Researcher: The target is a DUF2849 domain-containing protein from Hyphomicrobiales.

Target sequence: MVVKVLTANRLIDGQAVWLGADGSWQETIDGALVARHVEAVEALEDAGKVAAKANLVVDVNVIDVEEREEGLYPIRLRERIRLSGPTIVTFGDLPLEKPELKRAS

Starting antibody Fv: VH: QITLKESGPTLVKPTQTLTLTCTFSGFSIDAVLILVSWIRQPPGKALEWLASISWNDRKYYNPSLKSRLTVTKDTSKNQVVLTMTNMDPVDTATYYCARLIGFYPAYWGQGTLVTVSS VL: DIQMTQSPSSLSTSVGDRVTITCRASQDISKNLAWYQQKPGKAPKLLIYLADKLESGVASRFSGSGSGTDFTFTISSLQPEDVATYFCQQYYEMPSTFGQGTKLEIK

Predicted starting complex, target first:
Amino acid sequence: MVVKVLTANRLIDGQAVWLGADGSWQETIDGALVARHVEAVEALEDAGKVAAKANLVVDVNVIDVEEREEGLYPIRLRERIRLSGPTIVTFGDLPLEKPELKRAS
Amino acid sequence: QITLKESGPTLVKPTQTLTLTCTFSGFSIDAVLILVSWIRQPPGKALEWLASISWNDRKYYNPSLKSRLTVTKDTSKNQVVLTMTNMDPVDTATYYCARLIGFYPAYWGQGTLVTVSS
Amino acid sequence: DIQMTQSPSSLSTSVGDRVTITCRASQDISKNLAWYQQKPGKAPKLLIYLADKLESGVASRFSGSGSGTDFTFTISSLQPEDVATYFCQQYYEMPSTFGQGTKLEIK
């Protein structure tokens, strides 16, 4: 079944995040608040507007996911790629190197 | 410490309007993703969801009762108010307010018994 | 509306026994099911959410399982303080609906 979660990128470090049931932003989709009806989707949309207005996140989207045995599975490929997150931290704890640079070598 | 407390009349007559207030401590009803529900339980029967109100003032009603229900909030008092019109003896129940986490009621008030009789 | 059918309606058993209560949904609700304990004159207390997740501060003898339409709540070893009514709730869709409850007593 297709359901919805709220995702964004955290402003301070660009990390892909998903909104949890307690109002916190999670770095994995496993803890995401799942919306299965119109009222829950409205709650996700409203929370996204608040977080964007407060400059906590950018690129806020309500996305379609499937509930599978192994967990939440985003329908769109670009959202599945975001589950992996950055692979390199170059200064402090910030994410960083892109895989394309590694592949070109 | 999170607490919820229902207040209002315990006896109403048929056709009267019931007004119940829920007062919250330990969190703000305006905090992101806070939803508050009113749920009732007739004696010896299952719980029935009545209405919910969100932190950003969206309101949701049980379709079977929607014409009789109004839910509002007063952020300055940290209170949620339920109004139910045209009370009938079948509406005799314990009325609860609850705070939802992940769309299920995780924190409940003690409840208040409302008896509807002549 | 999603109907929740709970069984048994009542159960009498001994301290130390394993208790099993079932709940069936009229349609697939995935894991969007919670279990509550309600003692006489008290508000419901959340025990289990997402069908199988134990709420913080709840004793480990309580557990849940299931997905889809068939759900099970278990007390591994009944204690005297577990005398209560237990019920399930679906929160898959509005209106959220509740099982009728199972009254648990000690012989």
């Amino acid at each position: 079944m297709v359901v919805k979660v709220l995702t964004a990128n955290r402003l301070i470090d660009g990390q892909a995040v998903w909104l949890g049931a307690d109002g916190s932003w999670q770095e994995t989709i496993d803890g995401a608040l799942v919306a299965r009806h119109v009222e829950a989707v409205e709650a996700l949309e409203d929370a996204g507007k608040v977080a964007a207005k407060a400059n906590l996140v950018v690129d806020v989207n309500v996305i379609d996911v499937e509930e599978r045995e192994e967990g939440l599975y985003p329908i769109r490929l670009r959202e599945r790629i975001r589950l992996s997150g950055p692979t390199i931290v170059t200064f402090g704890d910030l994410p960083l190197e892109k895989p394309e640079l590694k592949r070109a070598s | 410490q999170i607490t919820l407390k229902e207040s209002g009349p315990t006896l109403v007559k048929p056709t009267q309007t019931l007004t119940l207030t829920c007062t919250f401590s330990g969190f703000s009803i305006d905090a992101v993703l806070i939803l508050v529900s009113w749920i009732r339980q007739p004696p010896g029967k299952a719980l029935e969801w009545l209405a919910s109100i969100s932190w950003n003032d969206r309101k949701y009603y049980n379709p079977s009762l929607k014409s009789r229900l109004t839910v509002t909030k007063d952020t300055s008092k940290n209170q949620v108010v339920l109004t139910m019109t045209n009370m009938d003896p079948v509406d005799t129940a314990t009325y609860y307010c609850a705070r939802l986490i992940g769309f299920y009621p995780a924190y409940w008030g003690q409840g208040t018994l409302v008896t509807v009789s002549s | 509306d999603i109907q929740m059918t709970q069984s048994p309606s009542s159960l009498s058993t001994s301290v130390g026994d394993r208790v099993t209560i079932t709940c069936r949904a009229s349609q697939d609700i995935s894991k969007n099911l919670a279990w509550y304990q309600q003692k006489p004159g008290k508000a419901p207390k959340l025990l289990i959410y997402l069908a199988d997740k134990l709420e913080s501060g709840v004793a480990s003898r309580f557990s849940g399982s299931g997905s889809g339409t068939d759900f099970t709540f278990t007390i591994s070893s009944l204690q005297p303080e577990d005398v209560a009514t237990y019920f399930c709730q679906q929160y898959y869709e509005m209106p959220s609906t509740f099982g009728q409850g199972t009254k648990l007593e000690i012989k």

Modeller: All structures and binding outcomes here are computed, not measured.

Researcher: Numbering sequentially along each chain, VH Asn56 in CDR-H2 rests against target Asp46. Is the N56V mutant a weaker or stronger partner?

Modeller: Stronger, the predictions suggest, so it becomes the best design so far. Valine still meets Asp46, so the contacts don't explain the gain. Its beta-branched side chain may steady the loop beside the target helix.

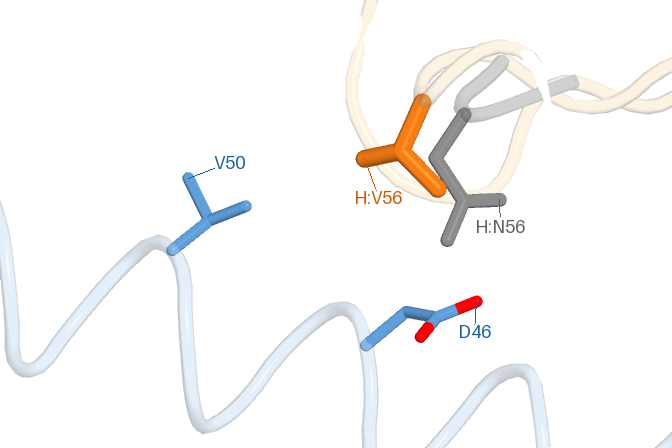
VH N56V near target Asp46 and Val50, with the old side chain gray, the new one orange and target residues blue. Only one of the repeated predictions is pictured each time, with dashes for its possible hydrogen bonds; some don't hold up in repeat predictions, and the text doesn't count them.

Researcher: VH Leu33 in CDR-H1 nestles among target Leu19, Ala21, Gly23, Leu33 and Ala43. How does L33I compare with the best design so far?

Modeller: It probably underperforms by a wide margin, so leucine stays. The mutant cannot be placed reliably on the target. Isoleucine is similarly hydrophobic but branches nearer the backbone, which suggests this nonpolar patch is selective about shape.

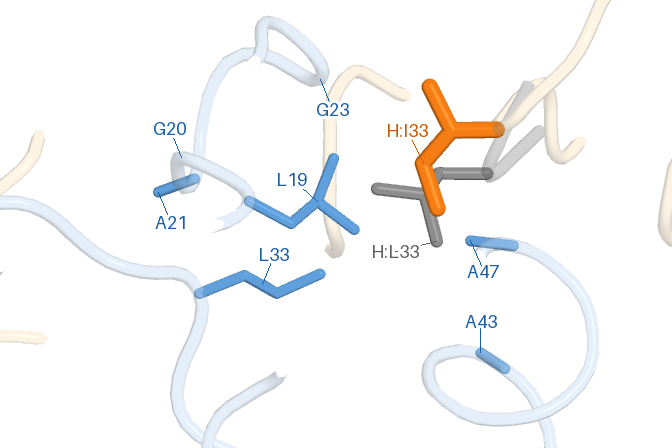
VH L33I with target residues including Leu19, Ala21, Leu33 and Ala43.

Researcher: VH Trp55 in CDR-H2 lies against Ala43, Asp46 and Ala47 of the target helix. What is the expected outcome of W55F?

Modeller: Probably improved binding, and the mutation carries forward. Phenylalanine keeps Asp46 and Ala47 while letting go of Ala43. A smaller aromatic ring may settle more comfortably on this face of the helix.

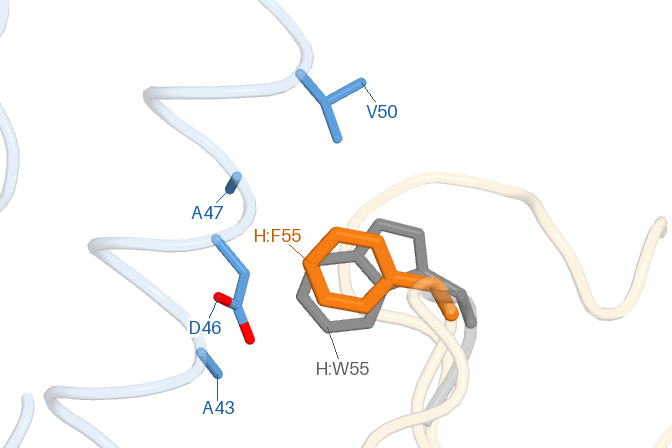
VH W55F beside target Ala43, Asp46, Ala47 and Val50.

Researcher: VH Leu33 sits in its nonpolar patch, while VH Tyr60 touches target Glu39 and hydrogen-bonds to Glu42. Is L33V with Y60R affinity-enhancing, affinity-reducing or neutral?

Modeller: It is predicted to be strongly affinity-reducing, and neither mutation is kept. Valine reaches only target Leu33, while arginine retains Glu39 and forms a salt bridge with Glu42. Lost hydrophobic packing is a plausible cause, though the two effects cannot be separated.

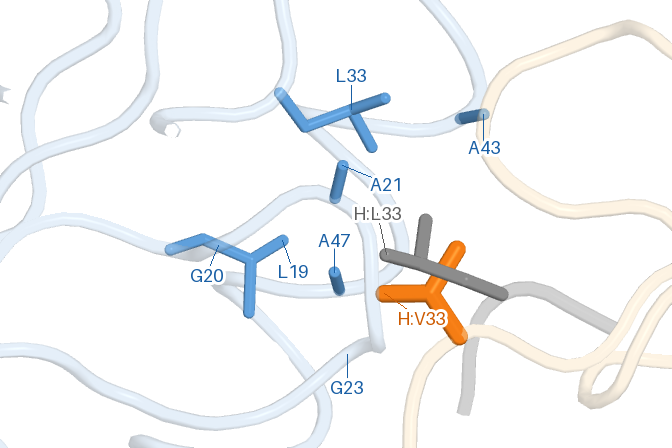
VH L33V with target residues including Leu19, Leu33, Ala43 and Ala47.

Researcher: VL Ser30 in CDR-L1 touches target Met1, and VL Met94 in CDR-L3 leans on target Glu39. Does S30W with M94N do anything to binding?

Modeller: Not really, the pair is modelled as neutral and is left out. Tryptophan still meets Met1, while asparagine only grazes Glu39. Both contacts may matter little, unless opposing effects cancel.

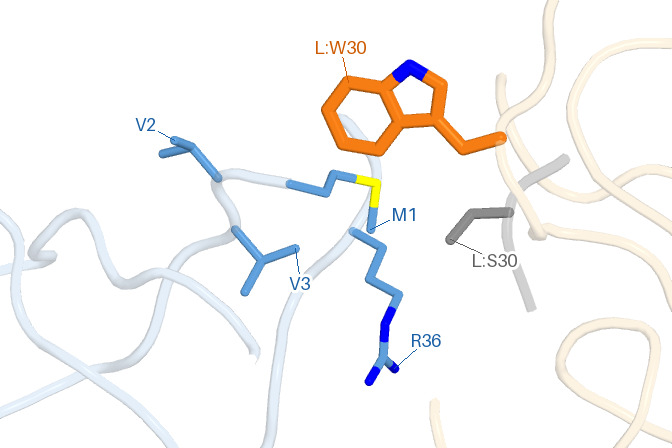
VL S30W near target Met1, Val2, Val3 and Arg36.

Researcher: VH Phe55 covers target Asp46 and Ala47, and VL Tyr92 in CDR-L3 skims target Arg36 and His37. With VH F55L and VL Y92F, should we expect improvement?

Modeller: No, expect a steep decline, so both are set aside. The binder shifts, with VH Leu55 now on target Val50 and VL Phe92 against target Arg36, its backbone hydrogen-bonded to His37. VH Leu33 trades target Leu19 and Leu33 for Val50, VH Val32 loses target Ala47, and VH Ile101 reaches target Asp22. The ring at VH 55 may help hold the pose, but neither mutation is isolated.

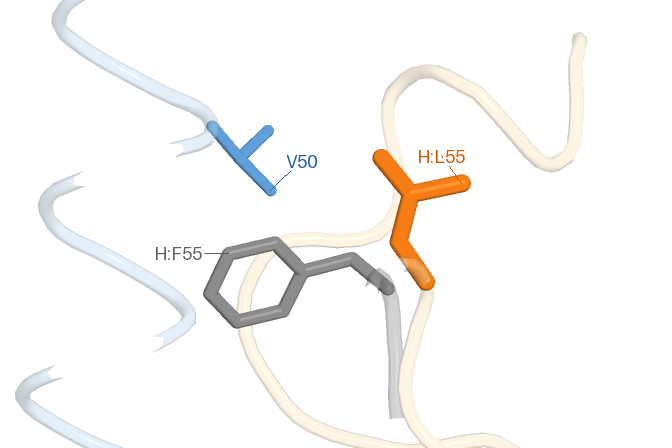
VH F55L near target Val50, with the earlier binder overlaid on the new pose.

Researcher: VH Arg58 in CDR-H2 forms a salt bridge with target Asp46. Is the R58N mutant a weaker or stronger partner?

Modeller: Weaker, by prediction, so arginine remains. Asparagine hydrogen-bonds to Asp46, but a neutral amide probably cannot replace a positive charge beside this acidic helix.

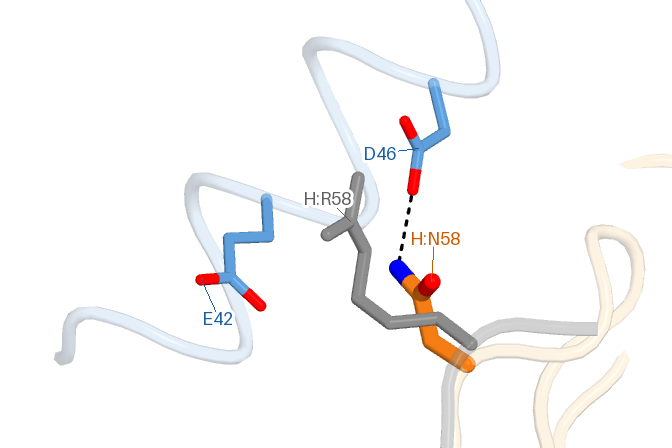
VH R58N beside target Glu42 and Asp46.

Researcher: VL Met94 rests on target Glu39. How does M94Y compare with the best design so far?

Modeller: It probably matches it, and methionine stays. Tyrosine lies against the same glutamate, suggesting that this contact is undemanding about side-chain shape.

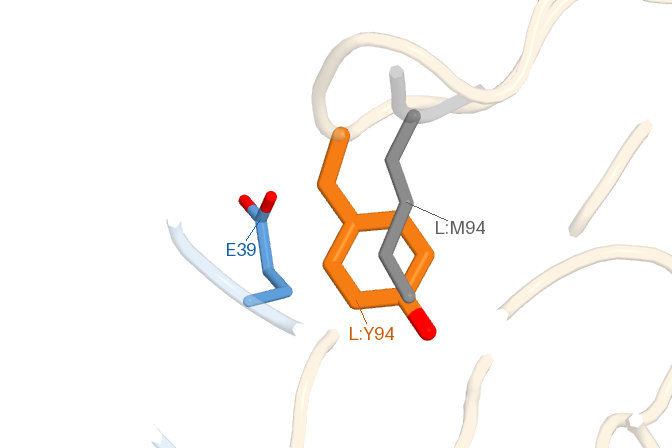
VL M94Y beside target Glu39.

Researcher: VH Leu33 contacts target Leu19, Ala21, Leu33, Ala43 and Ala47. What is the expected outcome of L33R?

Modeller: Probably greatly diminished binding, so it is dropped. No dependable bound arrangement emerges. Burying a long, charged side chain among leucines and alanines would likely strip away its water without offering a compensating partner.

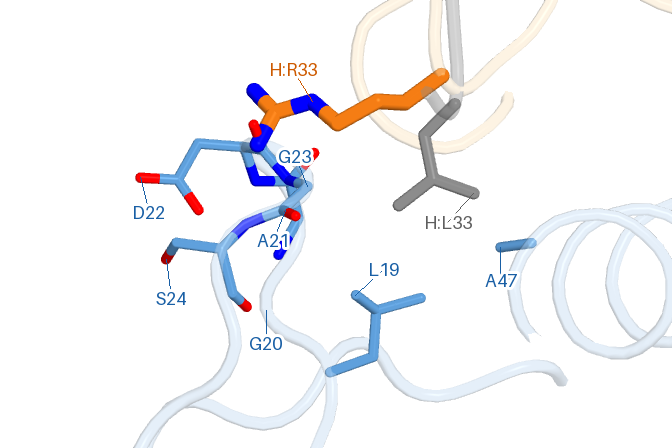
VH L33R overlaid on the earlier pose, near target Leu19, Ala21, Asp22 and Ala47.

Researcher: Next door, VH Val32 touches target Ala47. Would you class V32W as affinity-enhancing, affinity-reducing or neutral?

Modeller: Sharply affinity-reducing in the predictions, so valine is retained. Tryptophan reaches target Leu19, Gly23, Ala47 and Val50 and hydrogen-bonds to the Gly23 backbone. However, VH Leu33 loses target Leu33 and Ala43. The bulky ring seems to win its contacts by displacing a more valuable neighbour.

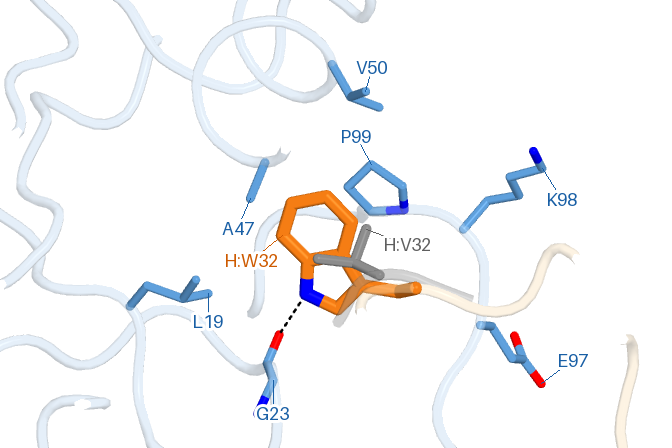
VH V32W with target residues including Leu19, Gly23, Ala47 and Val50.

Researcher: VL Asn32 in CDR-L1 lies against Arg36 in a target loop. Does N32Y do anything to binding?

Modeller: Yes, it is predicted to strengthen it, and it joins the best design so far. Tyrosine keeps Arg36 and adds a hydrogen bond to target Glu67. A backbone hydrogen bond also forms between VL Tyr92 and target Arg36, while one between VL Tyr91 and target His37 disappears. The ring probably offers arginine a broad surface while carrying its hydroxyl within reach of the glutamate.

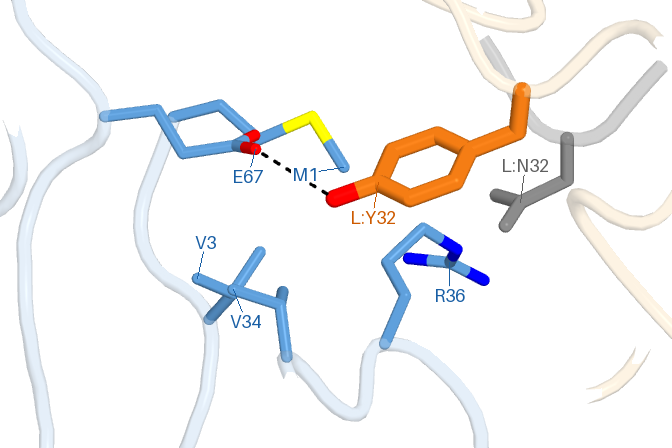
VL N32Y with target residues including Val34, Arg36 and Glu67.

Researcher: VL Tyr91 in CDR-L3 only brushes target His37. If we introduce Y91W, should the binder improve?

Modeller: No, expect a decline, so tyrosine stays. Tryptophan makes similarly marginal contact with His37, leaving the loss unexplained by the interface.

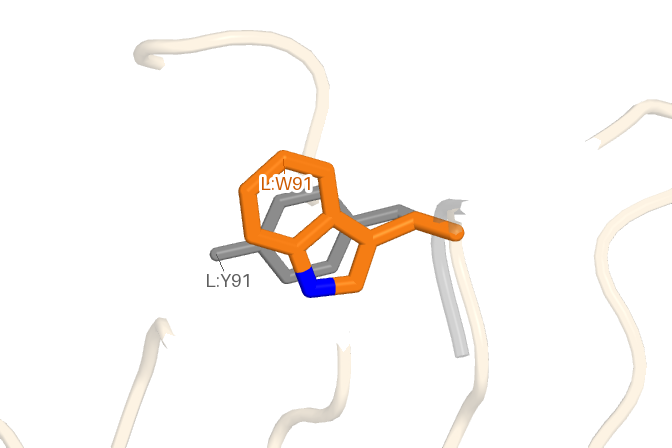
VL Y91W, with no target residue close enough to show.

Researcher: VL Ser30 now grazes target Met1 and Glu67. Is the S30T mutant a weaker or stronger partner?

Modeller: Apparently neither, as modelled, and serine remains. Threonine settles against Met1 while VL Tyr92 loses touch with it, so one minor contact may simply replace another.

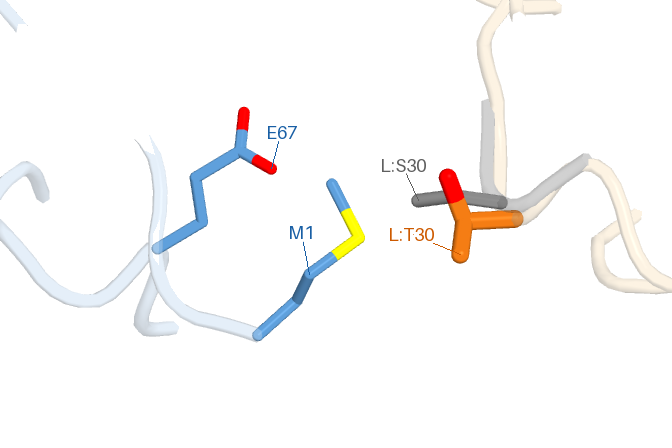
VL S30T near target Met1 and Glu67.

Researcher: VH Gly102 in CDR-H3 is just within reach of target Ala21 and Leu33. How does G102V compare with the best design so far?

Modeller: It probably falls far short, so glycine is kept. Valine presses on target Leu33, but VL Tyr32 loses its hydrogen bond to target Glu67. VL Tyr92 also loses target Met1 and its backbone bond to Arg36. A side chain here may crowd or reshape the loop, disturbing how VL sits.

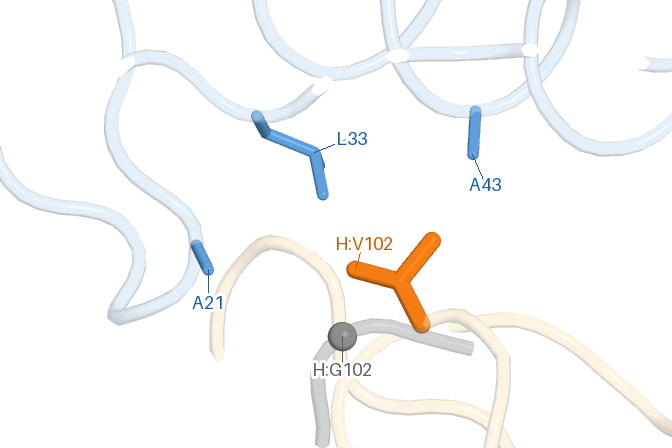
VH G102V near target Ala21, Leu33 and Ala43, with the earlier binder overlaid on the new pose.

Researcher: VH Leu35 in CDR-H1 has no consistent target contact, while VL Tyr92 touches target Met1 and Arg36, with a backbone bond to the latter. What is the expected outcome of VH L35I with VL Y92S?

Modeller: Probably improved binding, and both carry forward. Isoleucine lightly brushes target Ala43, serine touches and hydrogen-bonds to Arg36, and VH Val32 gains target Gly23. Better seating of CDR-H1 or the serine's polar contact could contribute, but neither mutation can take the credit alone.

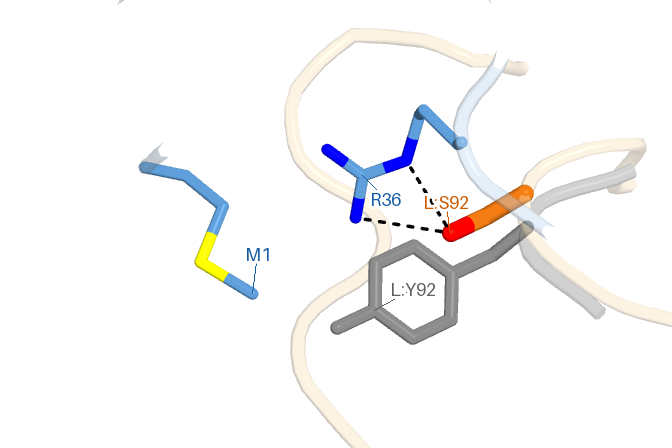
VL Y92S near target Met1 and Arg36.

Researcher: VH Val32 now meets target Gly23 and Ala47. Is V32L affinity-enhancing, affinity-reducing or neutral?

Modeller: It is computed to be neutral, so valine stays. Leucine keeps Ala47 and exchanges Gly23 for target Val50, which VH Phe55 also reaches. VH Arg58 no longer sits near the like charge of target Lys49. Modest extra bulk seems acceptable while VH Leu33 keeps its contacts.

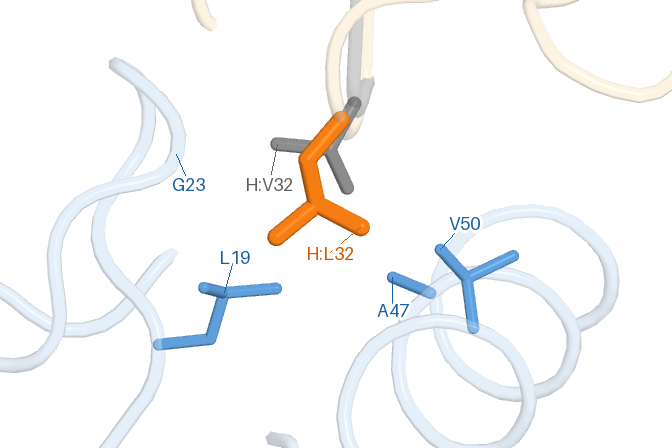
VH V32L near target Leu19, Gly23, Ala47 and Val50.

Researcher: VL Ser92 touches and hydrogen-bonds to target Arg36. Does S92F affect binding at all?

Modeller: Not really, the prediction is neutral, and serine is retained. Phenylalanine loses the hydrogen bond but rests on target Met1 and Arg36. VH Phe103 gains target Ala35, and VL Ser30 gains target Met1. Packing may offset the lost bond, so a small polar residue seems optional here.

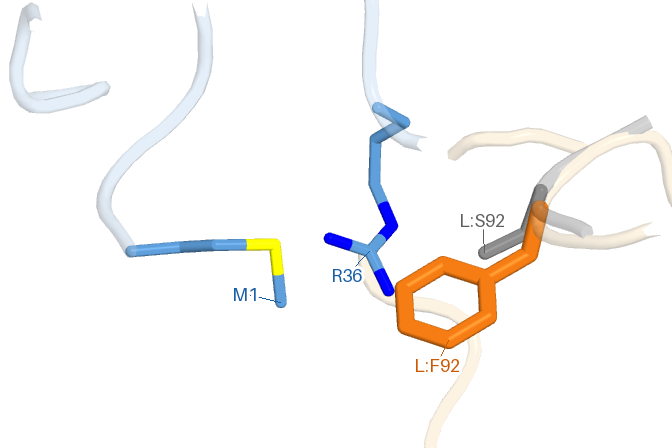
VL S92F near target Met1 and Arg36.

Researcher: VH Val56 sits against target Asp46. With V56T, should we expect improvement?

Modeller: No, expect no meaningful change, so valine remains. Threonine keeps that contact and adds a hydrogen bond to Asp46. VH Arg58 gains a salt bridge with target Glu42 and clears Lys49, while VH Val32 loses target Gly23. The branched shape shared by valine and threonine may matter more than polarity.

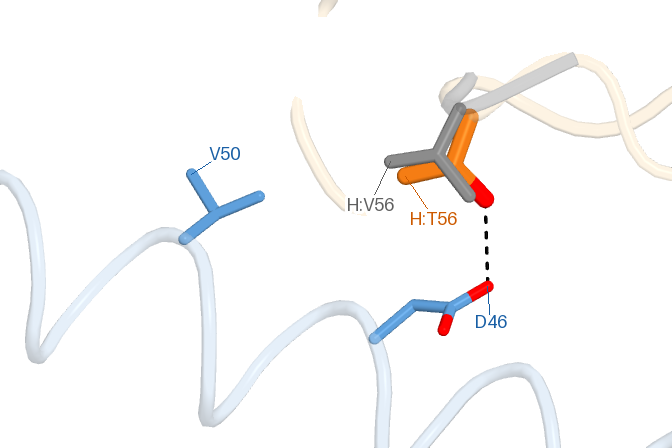
VH V56T near target Asp46 and Val50.

Researcher: Which design comes out best overall?

Modeller: The one carrying VH L35I, W55F and N56V with VL N32Y and Y92S. It is predicted to bind far better than the start, with a confidently modelled interface.

Its sequence is: VH: QITLKESGPTLVKPTQTLTLTCTFSGFSIDAVLIIVSWIRQPPGKALEWLASISFVDRKYYNPSLKSRLTVTKDTSKNQVVLTMTNMDPVDTATYYCARLIGFYPAYWGQGTLVTVSS VL: DIQMTQSPSSLSTSVGDRVTITCRASQDISKYLAWYQQKPGKAPKLLIYLADKLESGVASRFSGSGSGTDFTFTISSLQPEDVATYFCQQYSEMPSTFGQGTKLEIK

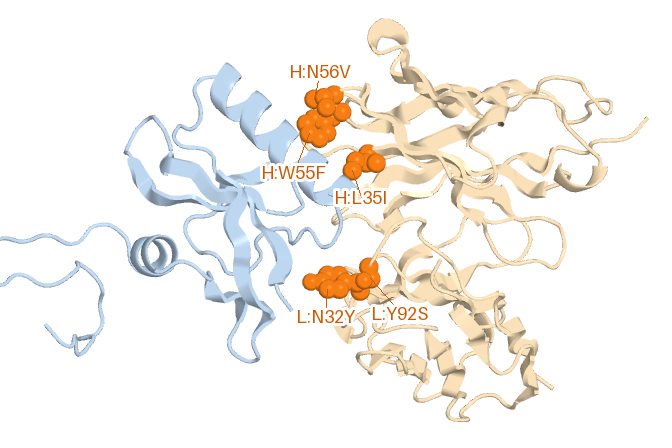
The final complex, with the target pale blue, the binder pale orange and side chains that differ from the start as orange spheres.

Researcher: What does this target want from a binder?

Modeller: The predictions favor closely fitted hydrophobic packing, centred on leucine at VH 33 against target Leu19, Leu33, Ala43 and Ala47. VH Phe103 shares that patch, though no mutant probes it. Around them, they favor valine or leucine at VH 32, phenylalanine at VH 55, valine or threonine at VH 56, and glycine at VH 102.

For the acidic side of the target helix, they favor VH Arg58 paired with Asp46, alongside VH Tyr60 bonded to Glu42. Tyrosine is preferred at VL 32, spanning target Arg36 and Glu67. VH Ile35 and VL Ser92 are supported as a pair, although phenylalanine serves equally at VL 92. VL 30 and 94 also look tolerant.

They disfavor beta-branching or positive charge at VH 33, tryptophan at VH 32 or VL 91, valine at VH 102, and losing the charge at VH 58. Losing the ring at VH 55 is suspect too. Extra contacts are not expected to help if they unseat the central leucine or loosen the hold of VL.